Substitutions in a minibinder against an HTH gntR-type domain-containing protein

The target is an HTH gntR-type domain-containing protein from Mycoplasmatota.

Target sequence: MPDSKLDVFMRIKNHFKSLIEKGAYLEGEPLPSVRNAALDLGVNPNTVQKAYQALESDGLIEILPKKGAYVKAYETSDQHLIDALKHILDELKQKREIDEIIKLIKNYLGGNPL

Starting binder sequence: MSEEERRKIRIEFLEFLAEYAAIQLAIVREKRKESDNEEEKRKLLRIAKELRKILREFLTELFIAEFQ

All structures and outcomes here are computed predictions, and none has been tested by experiment.

The first step makes two substitutions in the binder's second helix, L59M and F63W, and the variant scores level with the starting design. Met59 keeps the contact with target Leu19 and also reaches Lys22. Trp63 covers the same largely nonpolar target patch as Phe63 (Arg11, Ile12, His15, Leu41 and Val43) and adds a hydrogen bond to the Leu41 backbone. Binder Arg52 and Glu66 each lose a hydrogen bond, which may offset these gains. The starting design remains the current lead.

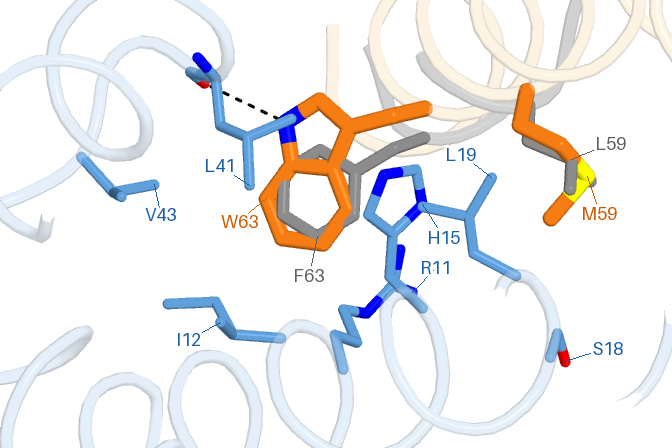
F63W and L59M near target Arg11, His15, Leu19 and Leu41, with old side chains gray, new ones orange and target residues blue. In every panel, a dashed line is a polar contact in that particular model; the text goes by what most predictions agree on, which may be fewer bonds.

The next step combines R52H, F63Y and E66D, and scores far below the current lead. No reliable pose is predicted, so only the old contacts offer clues. Binder Arg52 forms a salt bridge with target Glu29 and hydrogen-bonds to the Ala24 backbone, while binder Glu66 has a backbone hydrogen bond with target Arg11. Shortening both side chains and adding a hydroxyl at 63 disturbs both ends of the interface at once.

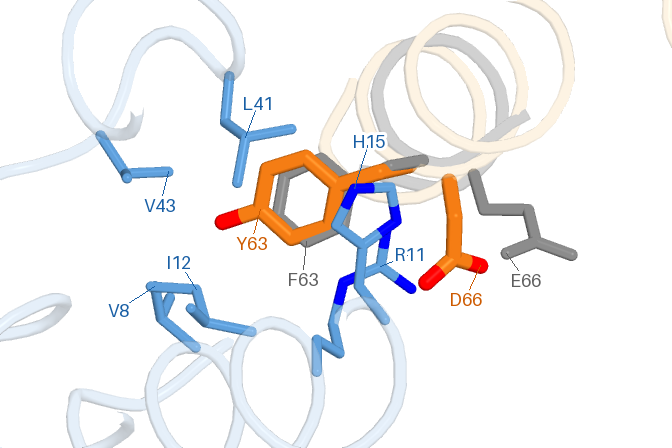
F63Y and E66D near target Val8, Arg11 and Leu41, with the variant laid onto the earlier design's pose.

With L55E and F63R, the binder scores far below the current lead and has no dependable pose. Its Leu55 ordinarily rests against target Lys22 and Ala24, and its Phe63 covers the patch around target Ile12. Both become charged, and the cost of shielding those charges from water is a likely explanation.

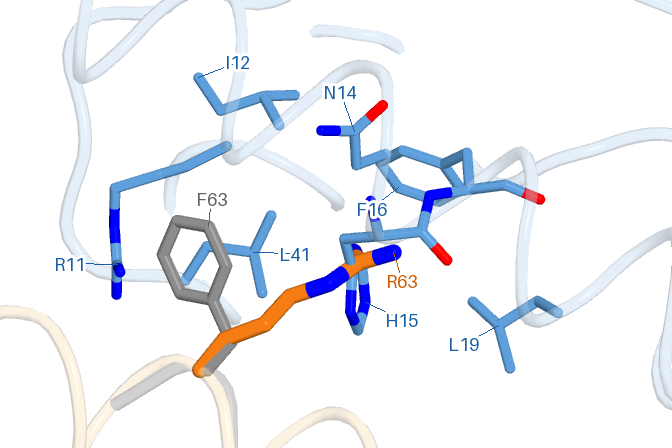
F63R near target Arg11, Ile12, His15 and Leu41, with the variant laid onto the earlier design's pose.

E19A, R52F and L55A together produce a score far below the current lead. The binder gives up the side chains that form salt bridges with target Lys22 (from Glu19, in the first helix) and Glu29 (from Arg52), and most of the side chain at 55. The placement of the variant is uncertain, and no single substitution can be blamed.

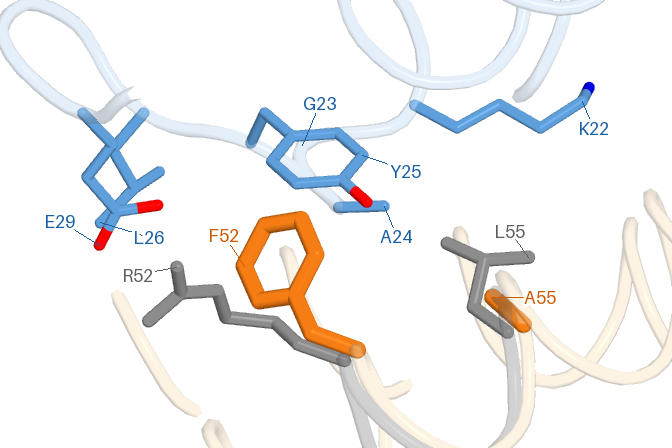
R52F and L55A near target Lys22, Ala24 and Glu29, with the variant laid onto the earlier design's pose.

A22D and I23M, both in the first helix, score far below the current lead, again without a trustworthy pose. In the lead, binder Ala22 lies against target Lys22 and binder Ile23 against target Ala84. An aspartate might seem a natural partner for lysine, but this close contact may leave no room for a charged group. The methionine could also be responsible.

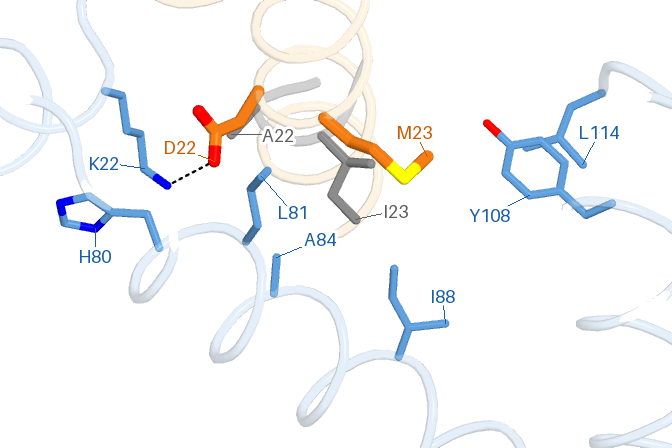
A22D and I23M near target Lys22, Leu81 and Ala84.

The pair E19R and F67V scores about the same as the current lead. Binder Arg19 loses the salt bridge to target Lys22 and the packing against Ala84 and His87. At the end of the second helix, Phe67 lay against target Val8 and Arg11, whereas Val67 only grazes the target. Binder Glu66 trades its hydrogen bond with Arg11 for a salt bridge, which may compensate. Neither original side chain appears indispensable, but the lead is unchanged.

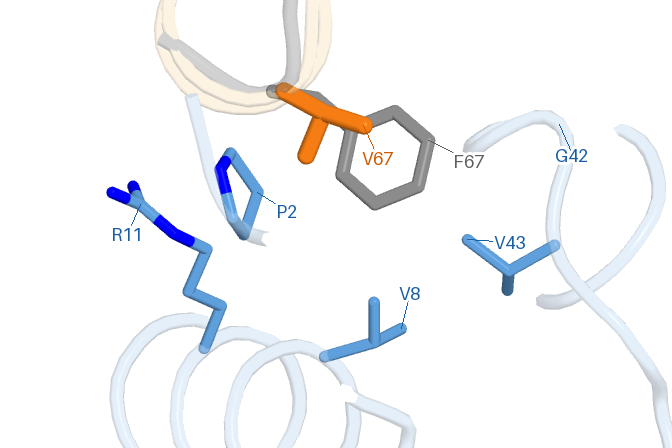
F67V near target Pro2, Val8 and Arg11.

L59A on its own scores above the current lead and is carried forward. Binder Ala59 still contacts target Leu19, and the only contact lost is between binder Arg56 and that same leucine. The contacts do not explain the gain. One possibility is that a methyl group lets the second helix settle more comfortably than leucine or methionine does.

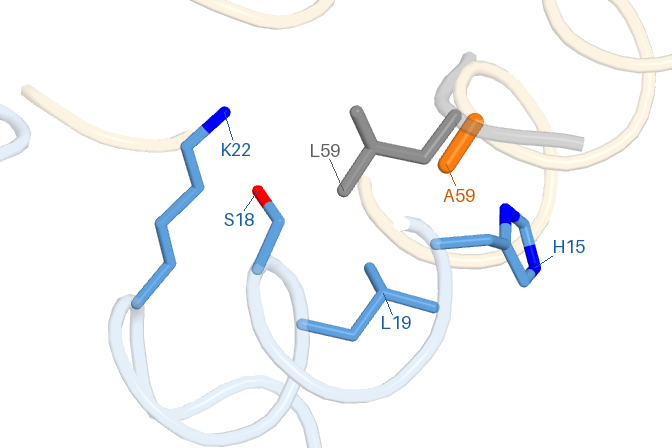
L59A near target His15, Leu19 and Lys22.

Combining R56V, T60H and F67L leaves the score essentially unchanged, so the L59A design stays the current lead. Binder Val56 loses the arginine's hydrogen bond to the target's Ala24 backbone, and Leu67 makes only glancing contacts. In exchange, binder His60 reaches target His15 and Leu41 as well as Asp40, and binder Arg29 gains a hydrogen bond to the target's Gly23 backbone. Gains and losses plausibly cancel.

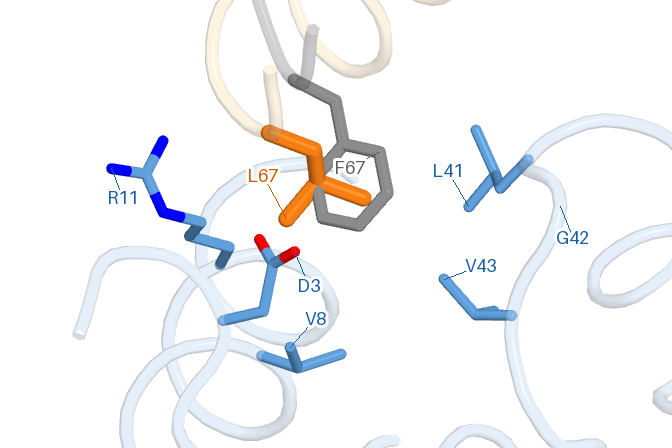
F67L near target Asp3, Val8, Arg11 and Val43.

R46E, I64Q and F67M also score on a par with the current lead and are set aside. Binder position 46 has no lasting contact with either charge. Binder Gln64 exchanges packing against target Leu41 for a hydrogen bond to the Asp40 backbone, and Met67 keeps only Val8 among the phenylalanine's target partners. This end of the helix seems permissive.

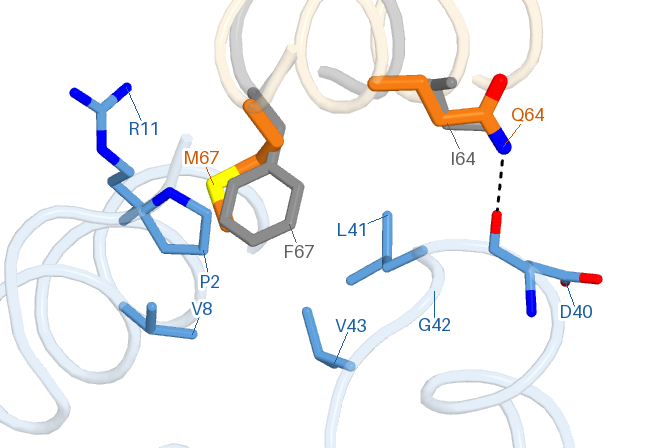
F67M and I64Q near target Val8, Asp40 and Leu41.

The following step introduces A18I, Y20Q and A26H in the first helix. It scores above the current lead and replaces it. Binder Ile18 reaches target Lys22, which the alanine did not, probably using the hydrocarbon stem of the lysine as a packing surface. Position 20 makes no steady contact before or after, and His26 gives up the alanine's faint contact with target His80 and Leu81. Ile18 is the visible addition, but its share of the gain is not isolated.

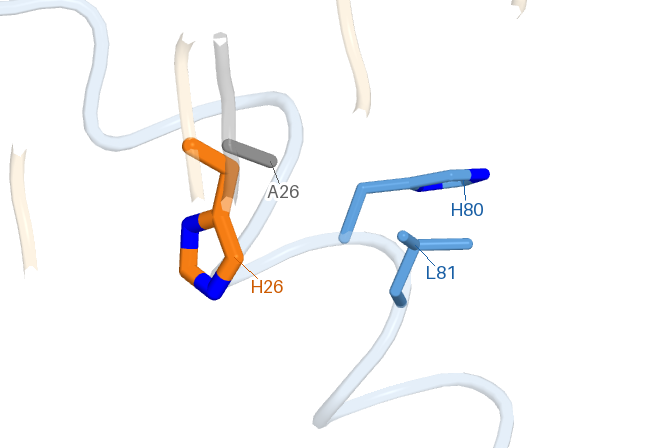
A26H near target His80 and Leu81.

T60I with F67M scores above the current lead, and both substitutions are kept. Binder Thr60 touched only target Asp40, while Ile60 extends to Leu41, pairing two nonpolar side chains. Binder Met67 retains target Val8 and lets go of Arg11. Because F67M appeared earlier in a variant with no net gain, Ile60 is the likelier contributor, though neither is tested alone.

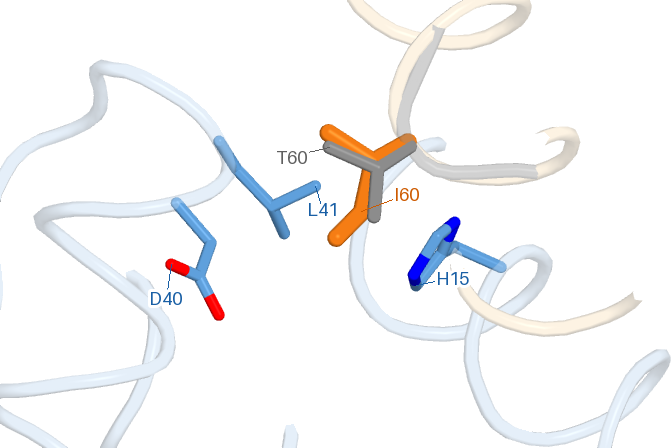
T60I near target His15, Asp40 and Leu41, with the old binder laid onto the new pose.

The single substitution I64R scores level with the current lead and is not adopted. Binder Ile64 only brushes target Asp40 and Leu41, whereas the arginine hydrogen-bonds to the backbone of Leu39 and Asp40. As with glutamine here, new hydrogen bonds bring no evident benefit, perhaps because water serves these backbone groups equally well.

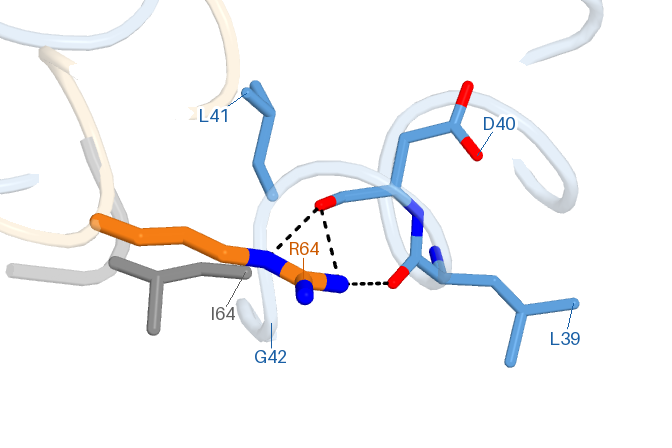
I64R near target Leu39, Asp40 and Leu41.

After E19S and R52Y, the score falls far below the current lead. Binder Ser19 loses the salt bridge to target Lys22. Binder Tyr52 keeps target Leu26 but loses Ala24 and Glu29, although binder Arg56 takes over the salt bridge to Glu29. Since the Glu19 bridge was lost harmlessly before, suspicion falls on the ring at 52, which may fit poorly against this target loop.

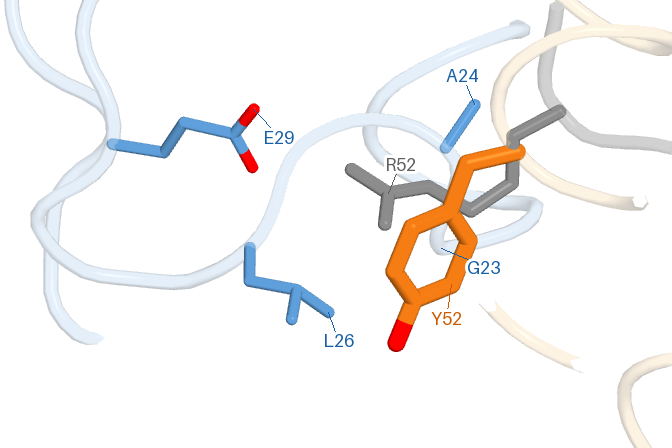
R52Y near target Ala24, Leu26 and Glu29.

A variant carrying E19W, L25D and I60N scores below the current lead. Binder Trp19 lies against target Ala84 and His87 instead of pairing with Lys22, and Asp25 loses the leucine's contact with target Gly23. Binder Asn60 keeps target Leu41 and hydrogen-bonds to His15. Binder Ala22 and Leu55 also lose contact with Lys22, so a looser fit around that lysine may outweigh the new interactions.

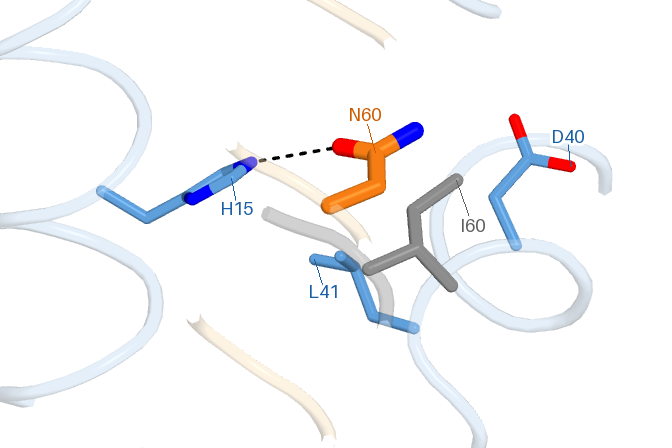
I60N near target His15, Asp40 and Leu41.

I23H and R56Y put the score far below the current lead. Binder position 23 has no stable contact in either design. Binder Tyr56 keeps target Tyr25, adds Leu19 and Pro32, and hydrogen-bonds to Asp40, but loses the hydrogen bond to the Ala24 backbone. Val56 lost that bond without a net penalty, so the contacts give no clear explanation. The tyrosine's bulk or an effect of His23 within the binder could be the cause.

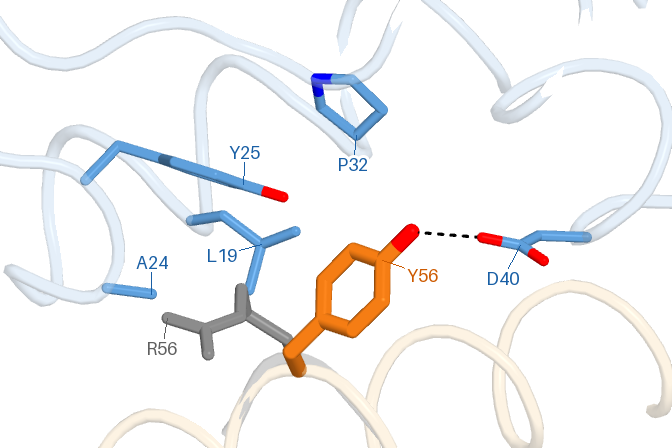
R56Y near target Leu19, Ala24, Tyr25, Pro32 and Asp40.

Tested alone, L55E scores below the current lead. Binder Glu55 touches the same target residues as the leucine, Lys22 and Ala24, but forms no salt bridge with the lysine. A carboxylate thus sits without a partner where a nonpolar side chain was, which probably accounts for the drop.

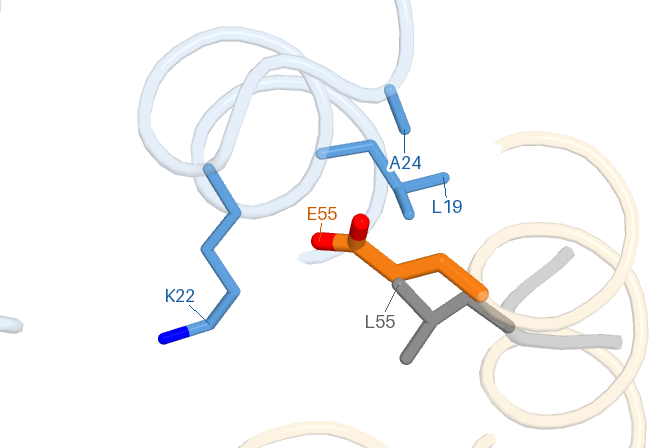
L55E near target Leu19, Lys22 and Ala24.

The combination of E19Y and L55F scores far below the current lead. Binder Phe55 adds target Leu19 to the leucine's contacts, and binder Tyr19 trades the Lys22 salt bridge for packing against target Ala84. Meanwhile, binder Ile18, Ala22 and Leu25 all lose their hold on target Lys22 or Gly23. The larger rings may push the first helix away.

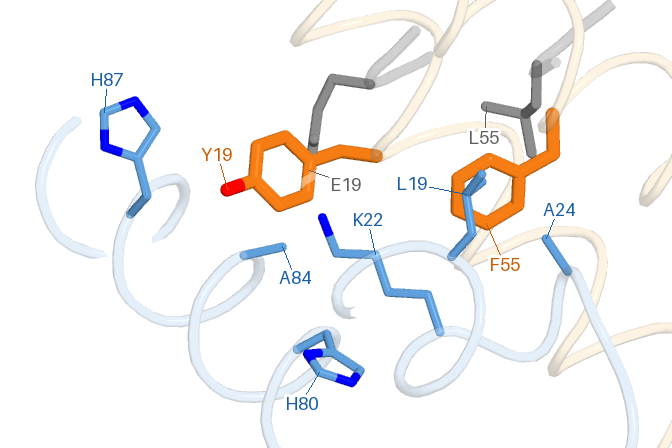
L55F and E19Y near target Leu19, Lys22, Ala24 and Ala84.

R52M by itself scores about even with the current lead, which stays in place. Binder Met52 preserves the packing against target Ala24 and Leu26 while losing both the backbone hydrogen bond and the salt bridge to Glu29. Binder Leu55 also slips off target Lys22. A long, flexible side chain therefore seems to matter more at 52 than charge, consistent with the poor scores of the histidine, phenylalanine and tyrosine variants.

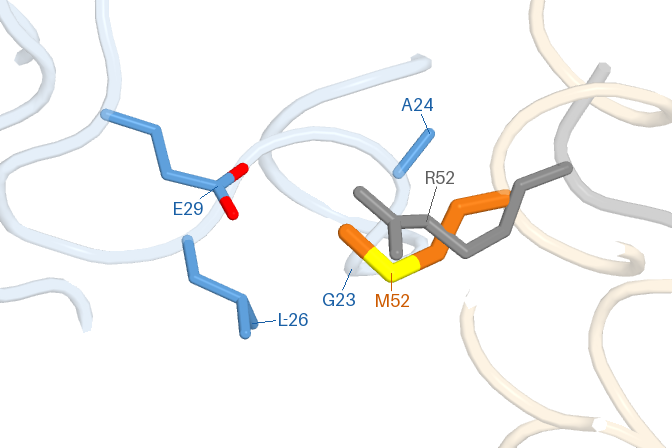
R52M near target Ala24, Leu26 and Glu29.

With I60E and F63Y, the design scores far below the current lead. Binder Glu60 loses target Leu41 and places a negative charge beside target Asp40, where repulsion is expected. Binder Tyr63 keeps the phenylalanine's contacts, but its hydroxyl may be poorly accommodated, and binder Met67 loses target Val8. Either substitution could contribute.

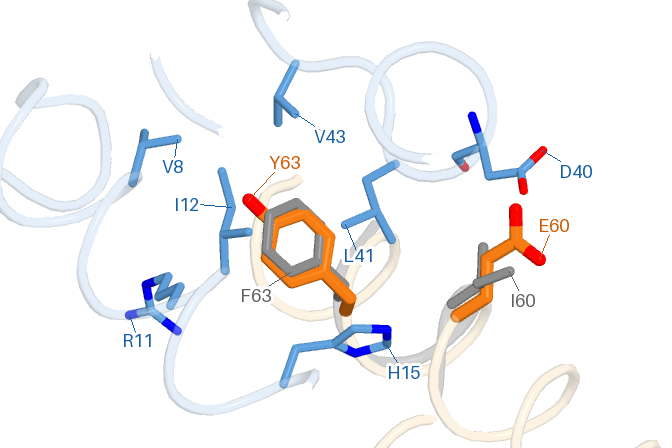
F63Y and I60E near target Arg11, His15, Asp40 and Leu41.

The best design overall is the lead reached with T60I and F67M, which also carries A18I, Y20Q, A26H and L59A. It scores far above the starting design and has a confidently predicted interface.

Final binder sequence: MSEEERRKIRIEFLEFLIEQAAIQLHIVREKRKESDNEEEKRKLLRIAKELRKILREFAIELFIAEMQ

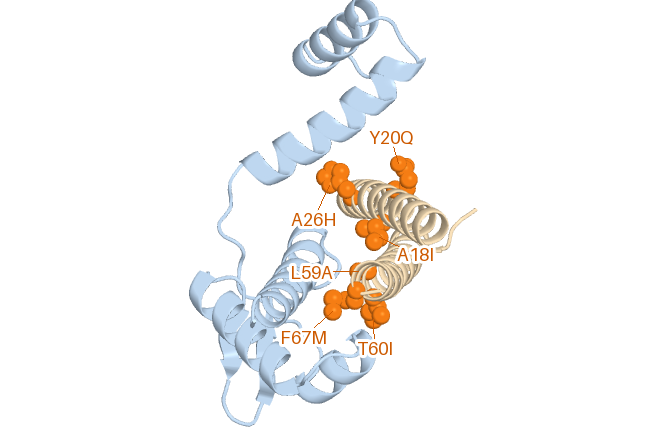
The whole final complex, with the target pale blue, the binder pale orange and side chains that differ from the start as orange spheres.

The predictions favor a binder that covers two neighboring target regions with well-fitted, mostly nonpolar side chains. In one, binder Phe63 spans target Arg11, Ile12, His15, Leu41 and Val43, with tryptophan an apparent alternative and Ile60 alongside against Leu41. In the other, binder Ile18, Ala22, Leu25 and Leu55 surround target Lys22, Gly23 and Ala24, while a flexible arginine or methionine at 52 lies against Ala24 and Leu26. Between the regions, a small alanine at binder position 59 suits target Leu19. The polar contacts of binder Glu19, Arg52 and Arg56 can each be lost without a net penalty in at least one variant, and positions 64 and 67 accept varied side chains.

The clearest substitution to avoid is glutamate at binder position 55. On the less certain evidence of combined substitutions, the predictions also disfavor acidic residues at 22, 25 and 60, rings at 52 and 55, tyrosine at 56, and tyrosine or arginine at 63.